# Side-chain variation in a minibinder against a plant ACT-like domain

The target was a plant bHLH transcription factor ACT-like domain-containing protein.

Target sequence: MACKMQRRIALRRKLQILRTLTKSKSVKKSSIIMDAFFYIHKLKLQLEAIKNEYQHLINHLQEVKVEKLGTGYLIVRVTCKKGEEMLVSILEAFEEVNLNVIQARVTCKHFFGMEAIVKADIDATILNEVILKVIQRQTQNCT

Starting minibinder sequence: MSPEERADFLEALRIYARVYDWFRRGELEGIPRLVFYTALYAVIYDGEEESVTLRPKRPGENN

Computed backbone of the complex, before any changes:
């Protein structure tokens, strides 16, 4: 008697929680469960939409601009997701292409930001591609 | 760039990367400013701007 009564009380509490969460107007167990299926499905669709939006935002944060500042000088602007070795990886890439950093400023408030003035003979488009590959490698979680 | 100038620049880069790592880890919270010098360069953390800068030393800066 008490064991079956405890199980029925626990079931009613769980059904009431589901009813509240799903905003079901029914007191029937089968209708509350059906509304819960709809609610779970709706949440799954919302999660997939958020996941897709998050991927779009991450991709949008990967921006590299390289502009000529004068003969032999370039200004490099990088905006991307924070990364543990982002600065070191970019500086290593600069050494690989034999450019001289005149000055650089980095920030790490909400994202990695870098602005550098460099002396180099490399084409701005080529340097842009080199840097973009570096930040893609550091921020991408590709399979 | 001379060998001495290149060595000094590489030292400045190592300092720059280290200070950035401290900054990224939050180890510089509450510090308003830090400055490190090599023979030719300055590495500057600015707590108000939340930035780390590598630049040539200006005339009259610490030697």
């Amino acid at each position: 008697m008490a064991c079956k009564m405890q199980r029925r009380i626990a079931l009613r509490r769980k059904l009431q929680i589901l009813r509240t969460l799903t905003k079901s107007k029914s007191v029937k167990k089968s209708s509350i469960i059906m509304d819960a299926f709809f609610y779970i499905h709706k949440l799954k669709l919302q999660l997939e939409a958020i996941k897709n939006e998050y991927q779009h935002l991450i991709n949008h944060l990967q921006e590299v601009k390289v502009e000529k500042l004068g003969t032999g000088y370039l200004i490099v602007r990088v905006t991307c997701k924070k990364g543990e070795e982002m600065l070191v990886s970019i500086l290593e890439a600069f050494e690989e292409v034999n450019l001289n950093v005149i000055q650089a400023r980095v920030t790490c408030k909400h994202f990695f930001g870098m602005e550098a003035i460099v002396k180099a003979d490399i084409d701005a488009t080529i340097l842009n591609e080199v840097i973009l590959k570096v930040i893609q490698r550091q921020t991408q979680n590709c399979t | 760039m001379s060998p001495e100038e290149r060595a000094d620049f590489l030292e400045a880069l190592r300092i720059y990367a280290r200070v950035y790592d401290w900054f990224r880890r939050g180890e510089l919270e509450g510090i308003p400013r830090l400055v490190f010098y090599t023979a030719l360069y300055a590495v500057i953390y600015d707590g108000e701007e939340e930035s780390v800068t590598l630049r040539p030393k200006r005339p009259g800066e610490n030697n």

Binding was never measured, and every structure and outcome described here is a computational prediction.

## The first helix and the pairing strand

The first step, Y20W, enlarged a tyrosine in the binder's first helix that lay against Leu87, Val106, Cys108 and Phe112 of the target. The variant was predicted to bind far worse than the starting design, which remained the template, the best design so far and the basis for the next swap. No reliable bound arrangement emerged, so it can only be inferred that the indole fitted poorly where the phenol had sat.

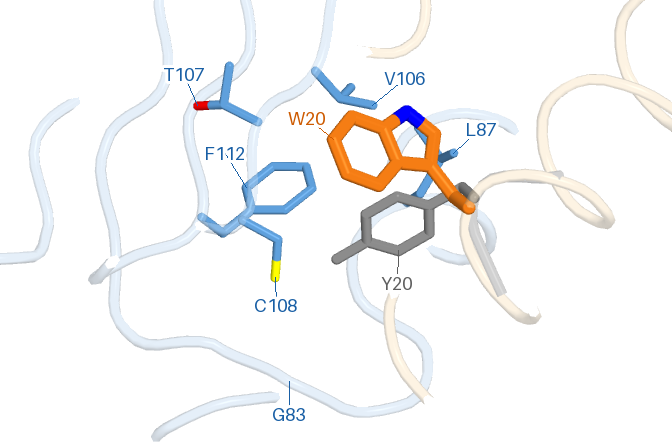
Y20W laid onto the template's pose, with the old side chain in gray, the new one in orange, and target residues including Leu87, Val106, Cys108 and Phe112 in blue. Throughout, dashed lines are the polar contacts of just the one model drawn; only those that persist from model to model count as bonds in the text.

In the binder's third strand, E50G removed a side chain that rested on target Lys109. With this swap, the binder was expected to grip the target about the same, and the template was unchanged. Gly50 only grazed target Val106, Thr107 and Lys109. Binder Ser51 lost its hydrogen bond to target Arg105 while binder Val52 gained packing against target Val106, so small losses and gains may have cancelled.

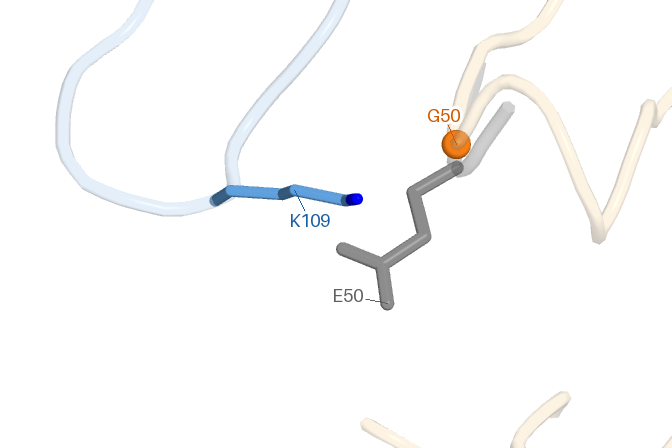
E50G beside target Lys109.

Further along that strand, R55N replaced an arginine that made only glancing contact with target Ile102 and Gln103. Relative to the template, the swap made the design a far poorer predicted binder. The variant could not be placed on the target with confidence, and the arginine's sparse contacts do not explain so large an effect.

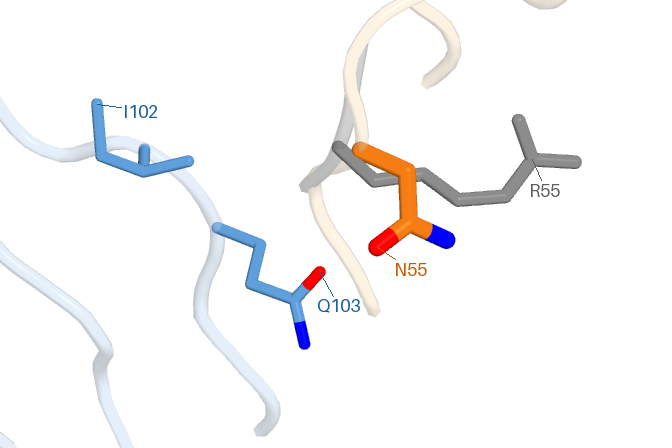
R55N superimposed on the template's pose, near target Ile102 and Gln103.

The neighbouring swap, L54H, altered a residue whose backbone was hydrogen-bonded to that of target Ala104, as part of the pairing between binder and target strands. In comparison to the template, the variant showed a large loss of computed affinity. Its position on the target was uncertain. Histidine can form the same backbone bond, which suggests that the nonpolar leucine side chain helped to seat the strand.

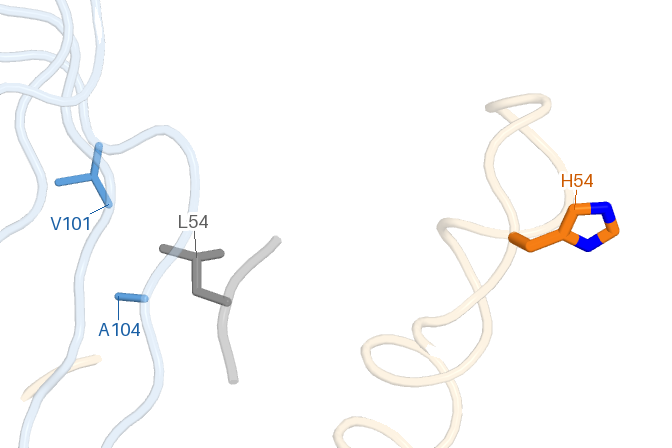
L54H laid onto the template's pose, with target Val101 and Ala104.

## The helix opposite the target's Glu84 loop

R24E reversed the charge of a first-helix residue that lay against target Glu84. For this swap, binding was expected to fall, and the starting design stayed in place. The prediction gave no dependable pose, but repulsion between the new carboxylate and target Glu84 is a plausible cause.

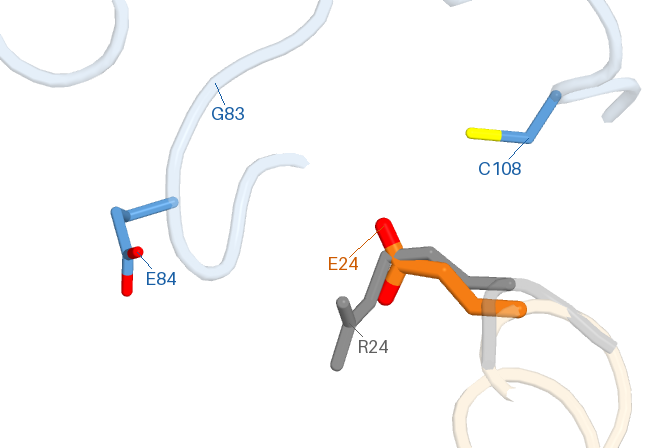
R24E with target Gly83, Glu84 and Cys108.

R24F exchanged the same arginine, beside target Glu84, for an uncharged aromatic ring. The change greatly helped predicted binding, and the variant became the template. Phe24 lay across target Lys82, Gly83, Glu84 and Cys108, probably covering this loop better than the flexible arginine had.

The surrounding contacts shifted too. Binder Tyr20 gained a hydrogen bond to the backbone of target Gly83 but drew away from target Val106, and binder Ser51 lost its hydrogen bond to target Arg105. Target Glu84 now formed a salt bridge with binder Arg25, while also sitting close to the like charge of binder Asp21.

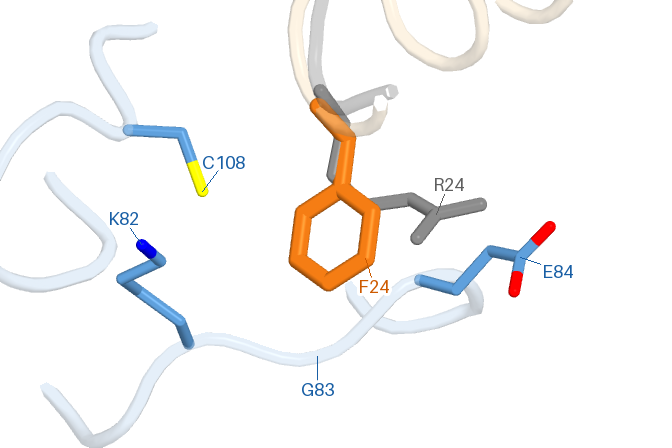
R24F with target Lys82, Gly83, Glu84 and Cys108.

F24D then substituted a short acid for the ring that covered target Lys82 to Glu84 and Cys108. The variant was predicted to bind far worse than the new template and was set aside. No convincing complex was obtained. Aspartate presumably gave up the ring's packing and, like glutamate before it, brought negative charge to an acidic loop.

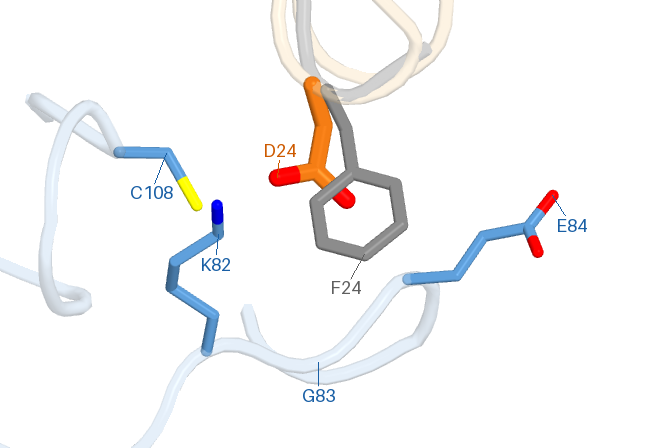
F24D overlaid on the template's pose, with target Lys82, Gly83, Glu84 and Cys108.

## Along the target's strands

T53K lengthened a residue of the binder's third strand that only brushed target Ala104 and Arg105. With T53K, the modelled grip on the target was about the same, and the swap was not carried forward. Lys53 lay along target Arg105, but binder Val52 lost its packing against target Val106. A contact between two positive side chains may have offered little net benefit.

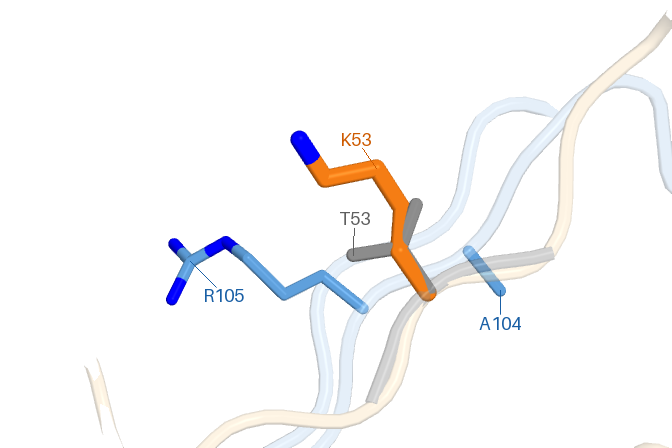
T53K beside target Ala104 and Arg105.

Y20L removed the binder's phenol ring from its place against target Leu87, Cys108 and Phe112, where the tyrosine also hydrogen-bonded to the backbone of target Gly83. Relative to the template, this made a much poorer binder in the prediction. The variant had no well-defined pose. Leucine is hydrophobic but has neither a flat ring nor a hydroxyl, so hydrophobicity alone appeared insufficient here.

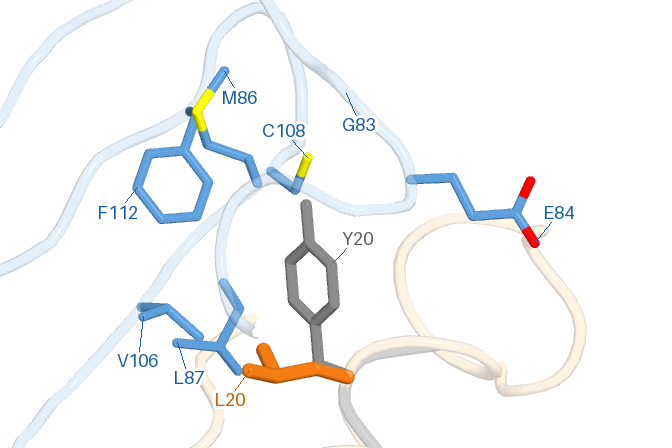
Y20L laid onto the template's pose, among target residues including Gly83, Leu87, Cys108 and Phe112.

Earlier in the first helix, F9I replaced a phenylalanine that, in this template, scarcely reached target Val101. The binder carrying F9I showed essentially no change in predicted affinity, and Phe9 was retained. Ile9 touched target Val101 just as lightly, although binder Leu13 now packed against that valine. The two nonpolar side chains seemed interchangeable in so marginal a contact.

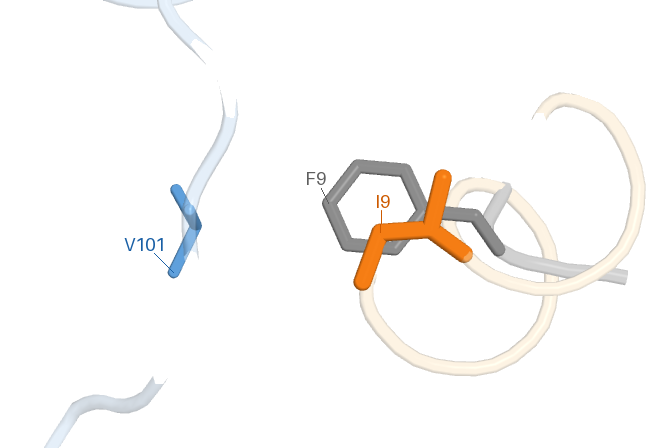
F9I beside target Val101.

## The acidic patch and the adjoining nonpolar surface

D21R reversed the charge of the first-helix aspartate that sat near target Glu84. Binding was expected to rise with this swap, and the design carrying D21R/R24F became the template. Arg21 packed against target Glu84 and formed a salt bridge with target Glu85. Binder Arg25 also settled against Glu84, while binder Val52 lost its packing with target Val106. The gain probably came from turning a repulsion into an attraction, with a side chain long enough to reach both glutamates.

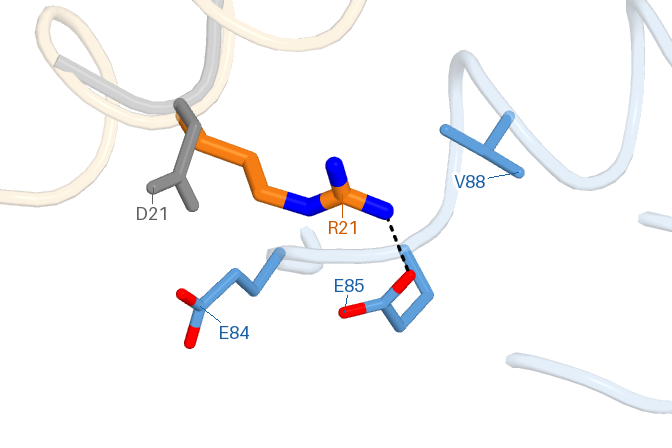
D21R with target Glu84, Glu85 and Val88.

L54R introduced an arginine into the binder's strand, where the leucine backbone paired with target Ala104. The change severely hurt predicted binding and was not kept. The binding mode could not be resolved with any certainty. Together with L54H, the result suggested that polar or charged side chains are poorly accommodated near target Val101 and Ala104, although an effect on the binder's own fold cannot be excluded.

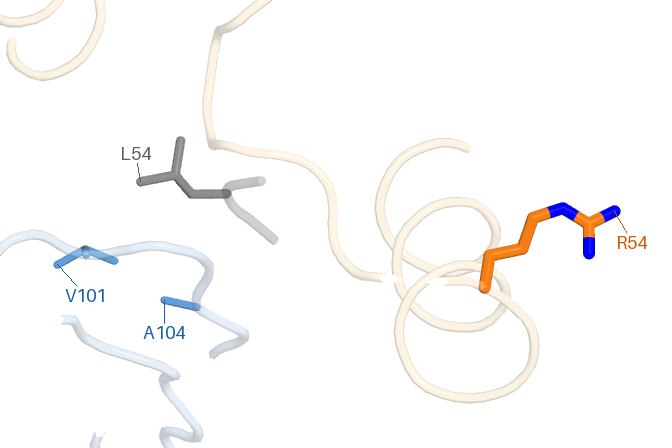
L54R superimposed on the template's pose, with target Val101 and Ala104.

Y20V shortened the binder tyrosine that now contacted target Glu84, Leu87, Val106, Cys108 and Phe112 and retained its hydrogen bond to the Gly83 backbone. The variant bound far worse, according to the prediction, and no trustworthy placement was found. Valine is small and a poor helix former, but the larger tryptophan and the helix-friendly leucine had also fared badly. The likeliest common explanation is that the site suited tyrosine's particular combination of shape and hydroxyl group.

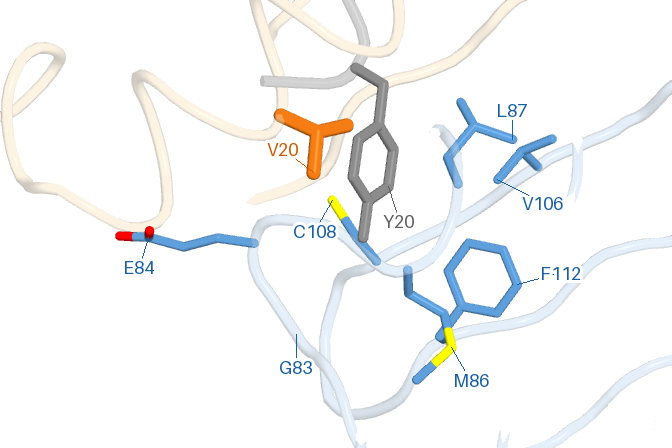
Y20V among target residues including Gly83, Leu87, Val106, Cys108 and Phe112.

## The two ends of the helical contact

F24V put a small, branched side chain in place of the binder ring lying over target Lys82, Gly83, Glu84 and Cys108. With F24V, the binder was predicted to hold the target less well, so Phe24 stayed. Val24 still met target Glu84 and Cys108 but no longer packed against Lys82 or Gly83. Elsewhere, a salt bridge between binder Glu50 and target Lys109 was lost, and binder Val52 regained its contact with target Val106. Reduced coverage of the loop probably contributed to the decline.

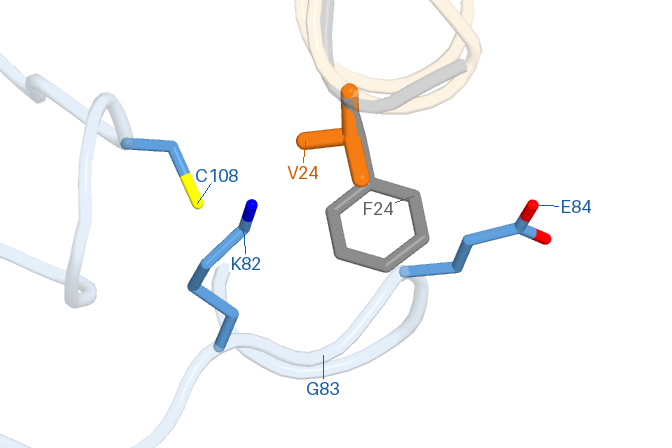
F24V with target Lys82, Gly83, Glu84 and Cys108.

At the other end of the helix, F9Y added a hydroxyl to a ring that by now rested on target Val101. Relative to the template, the swap gave a better predicted binder, and it was carried forward. Tyr9 packed against target Asn100 and Val101 and hydrogen-bonded to the Val101 backbone. Binder Ala17 also came against target Val88, and binder Leu54 against target Val101. Since isoleucine had made little difference at this position, the added hydrogen bond is a likely source of the gain, perhaps through a closer seating of the helix.

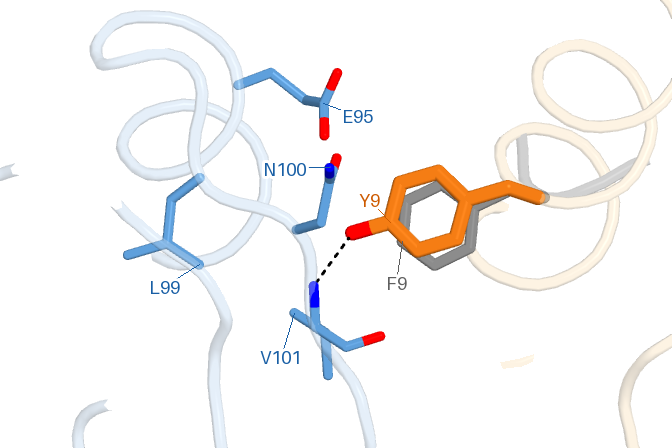
F9Y with target Glu95, Leu99, Asn100 and Val101.

F24Y made the same chemical addition to the binder ring covering target Lys82, Gly83, Glu84 and Cys108. In comparison to the template, now F9Y/D21R/R24F, the variant showed no appreciable change in computed affinity and was not adopted. Tyr24 touched the same residues and gained no hydrogen bond to the target. The aromatic ring therefore seemed to be what mattered at this position, with the hydroxyl merely tolerated.

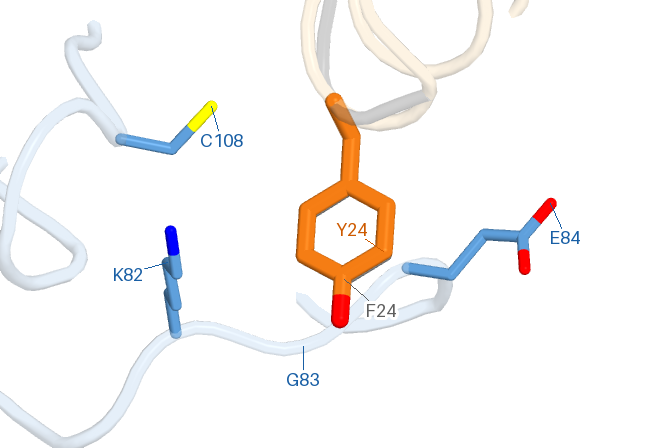
F24Y with target Lys82, Gly83, Glu84 and Cys108.

F23W enlarged the adjacent binder ring, which lay on target Thr107 and Cys108. For this swap, binding was expected to hold, and the template was left as it was. Trp23 kept the packing against target Cys108 but not Thr107, and binder Tyr16 lost its packing with target Val106. The site apparently had room for a larger ring but offered it no additional surface.

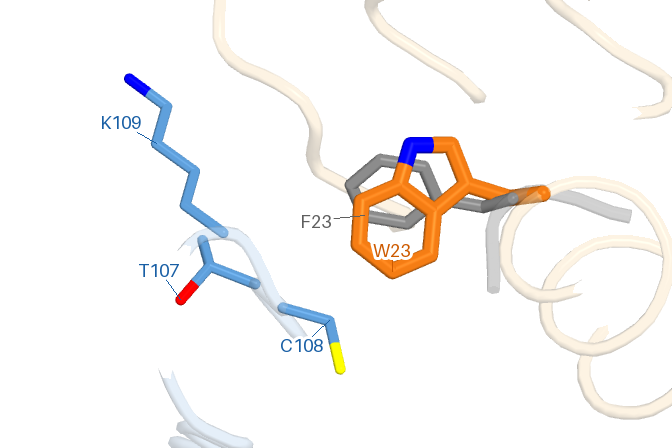
F23W beside target Thr107, Cys108 and Lys109.

## The interface as a whole

The best design overall was F9Y/D21R/R24F. It was predicted to bind far better than the starting minibinder, and its interface was modelled with confidence.

Final sequence: MSPEERADYLEALRIYARVYRWFFRGELEGIPRLVFYTALYAVIYDGEEESVTLRPKRPGENN

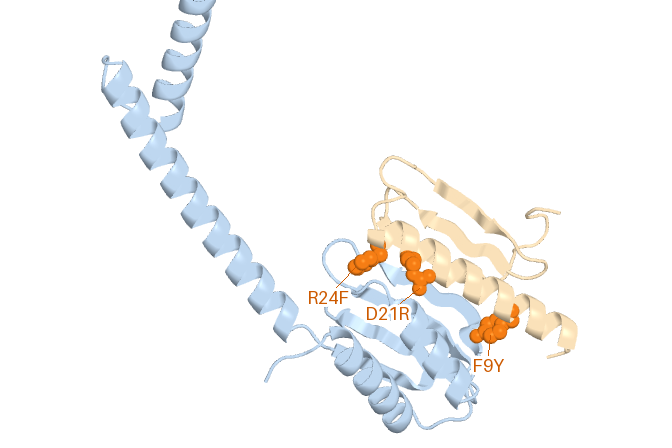
The final complex, with the target in pale blue, the binder in pale orange and the side chains that differ from the starting design as orange spheres.

The predictions favoured a binder that laid an aromatic-rich helix on the target and paired a strand alongside it. On the helix, position 20 called for tyrosine, which fitted against target Leu87, Val106, Cys108 and Phe112 and bonded to the Gly83 backbone. Tyrosine was also preferred at position 9, where it reached the backbone of target Val101, whereas either phenylalanine or tyrosine served at position 24 to cover the target's Lys82 to Glu84 loop. Arginine was favoured over aspartate at position 21, where it bridged to target Glu84 and Glu85, with binder Arg25 also engaging Glu84.

On the strand, binder Val52 and Leu54 paired through their backbones with target Val106 and Ala104, and the predictions favoured keeping both the nonpolar Leu54 and, for reasons that remained unclear, Arg55. Binder Leu13 and Tyr16 supplied further packing, and binder Arg6 and Glu49 formed salt bridges with target Glu95 and Arg105, respectively, although none of these four was varied. Binder positions 23, 50 and 53 each tolerated the one swap tried. The changes to avoid, on this computed evidence, were acidic residues facing the target's Glu84 and Glu85, a small side chain at binder position 24, polar or charged residues at position 54, asparagine at position 55, and bulkier or aliphatic replacements for Tyr20.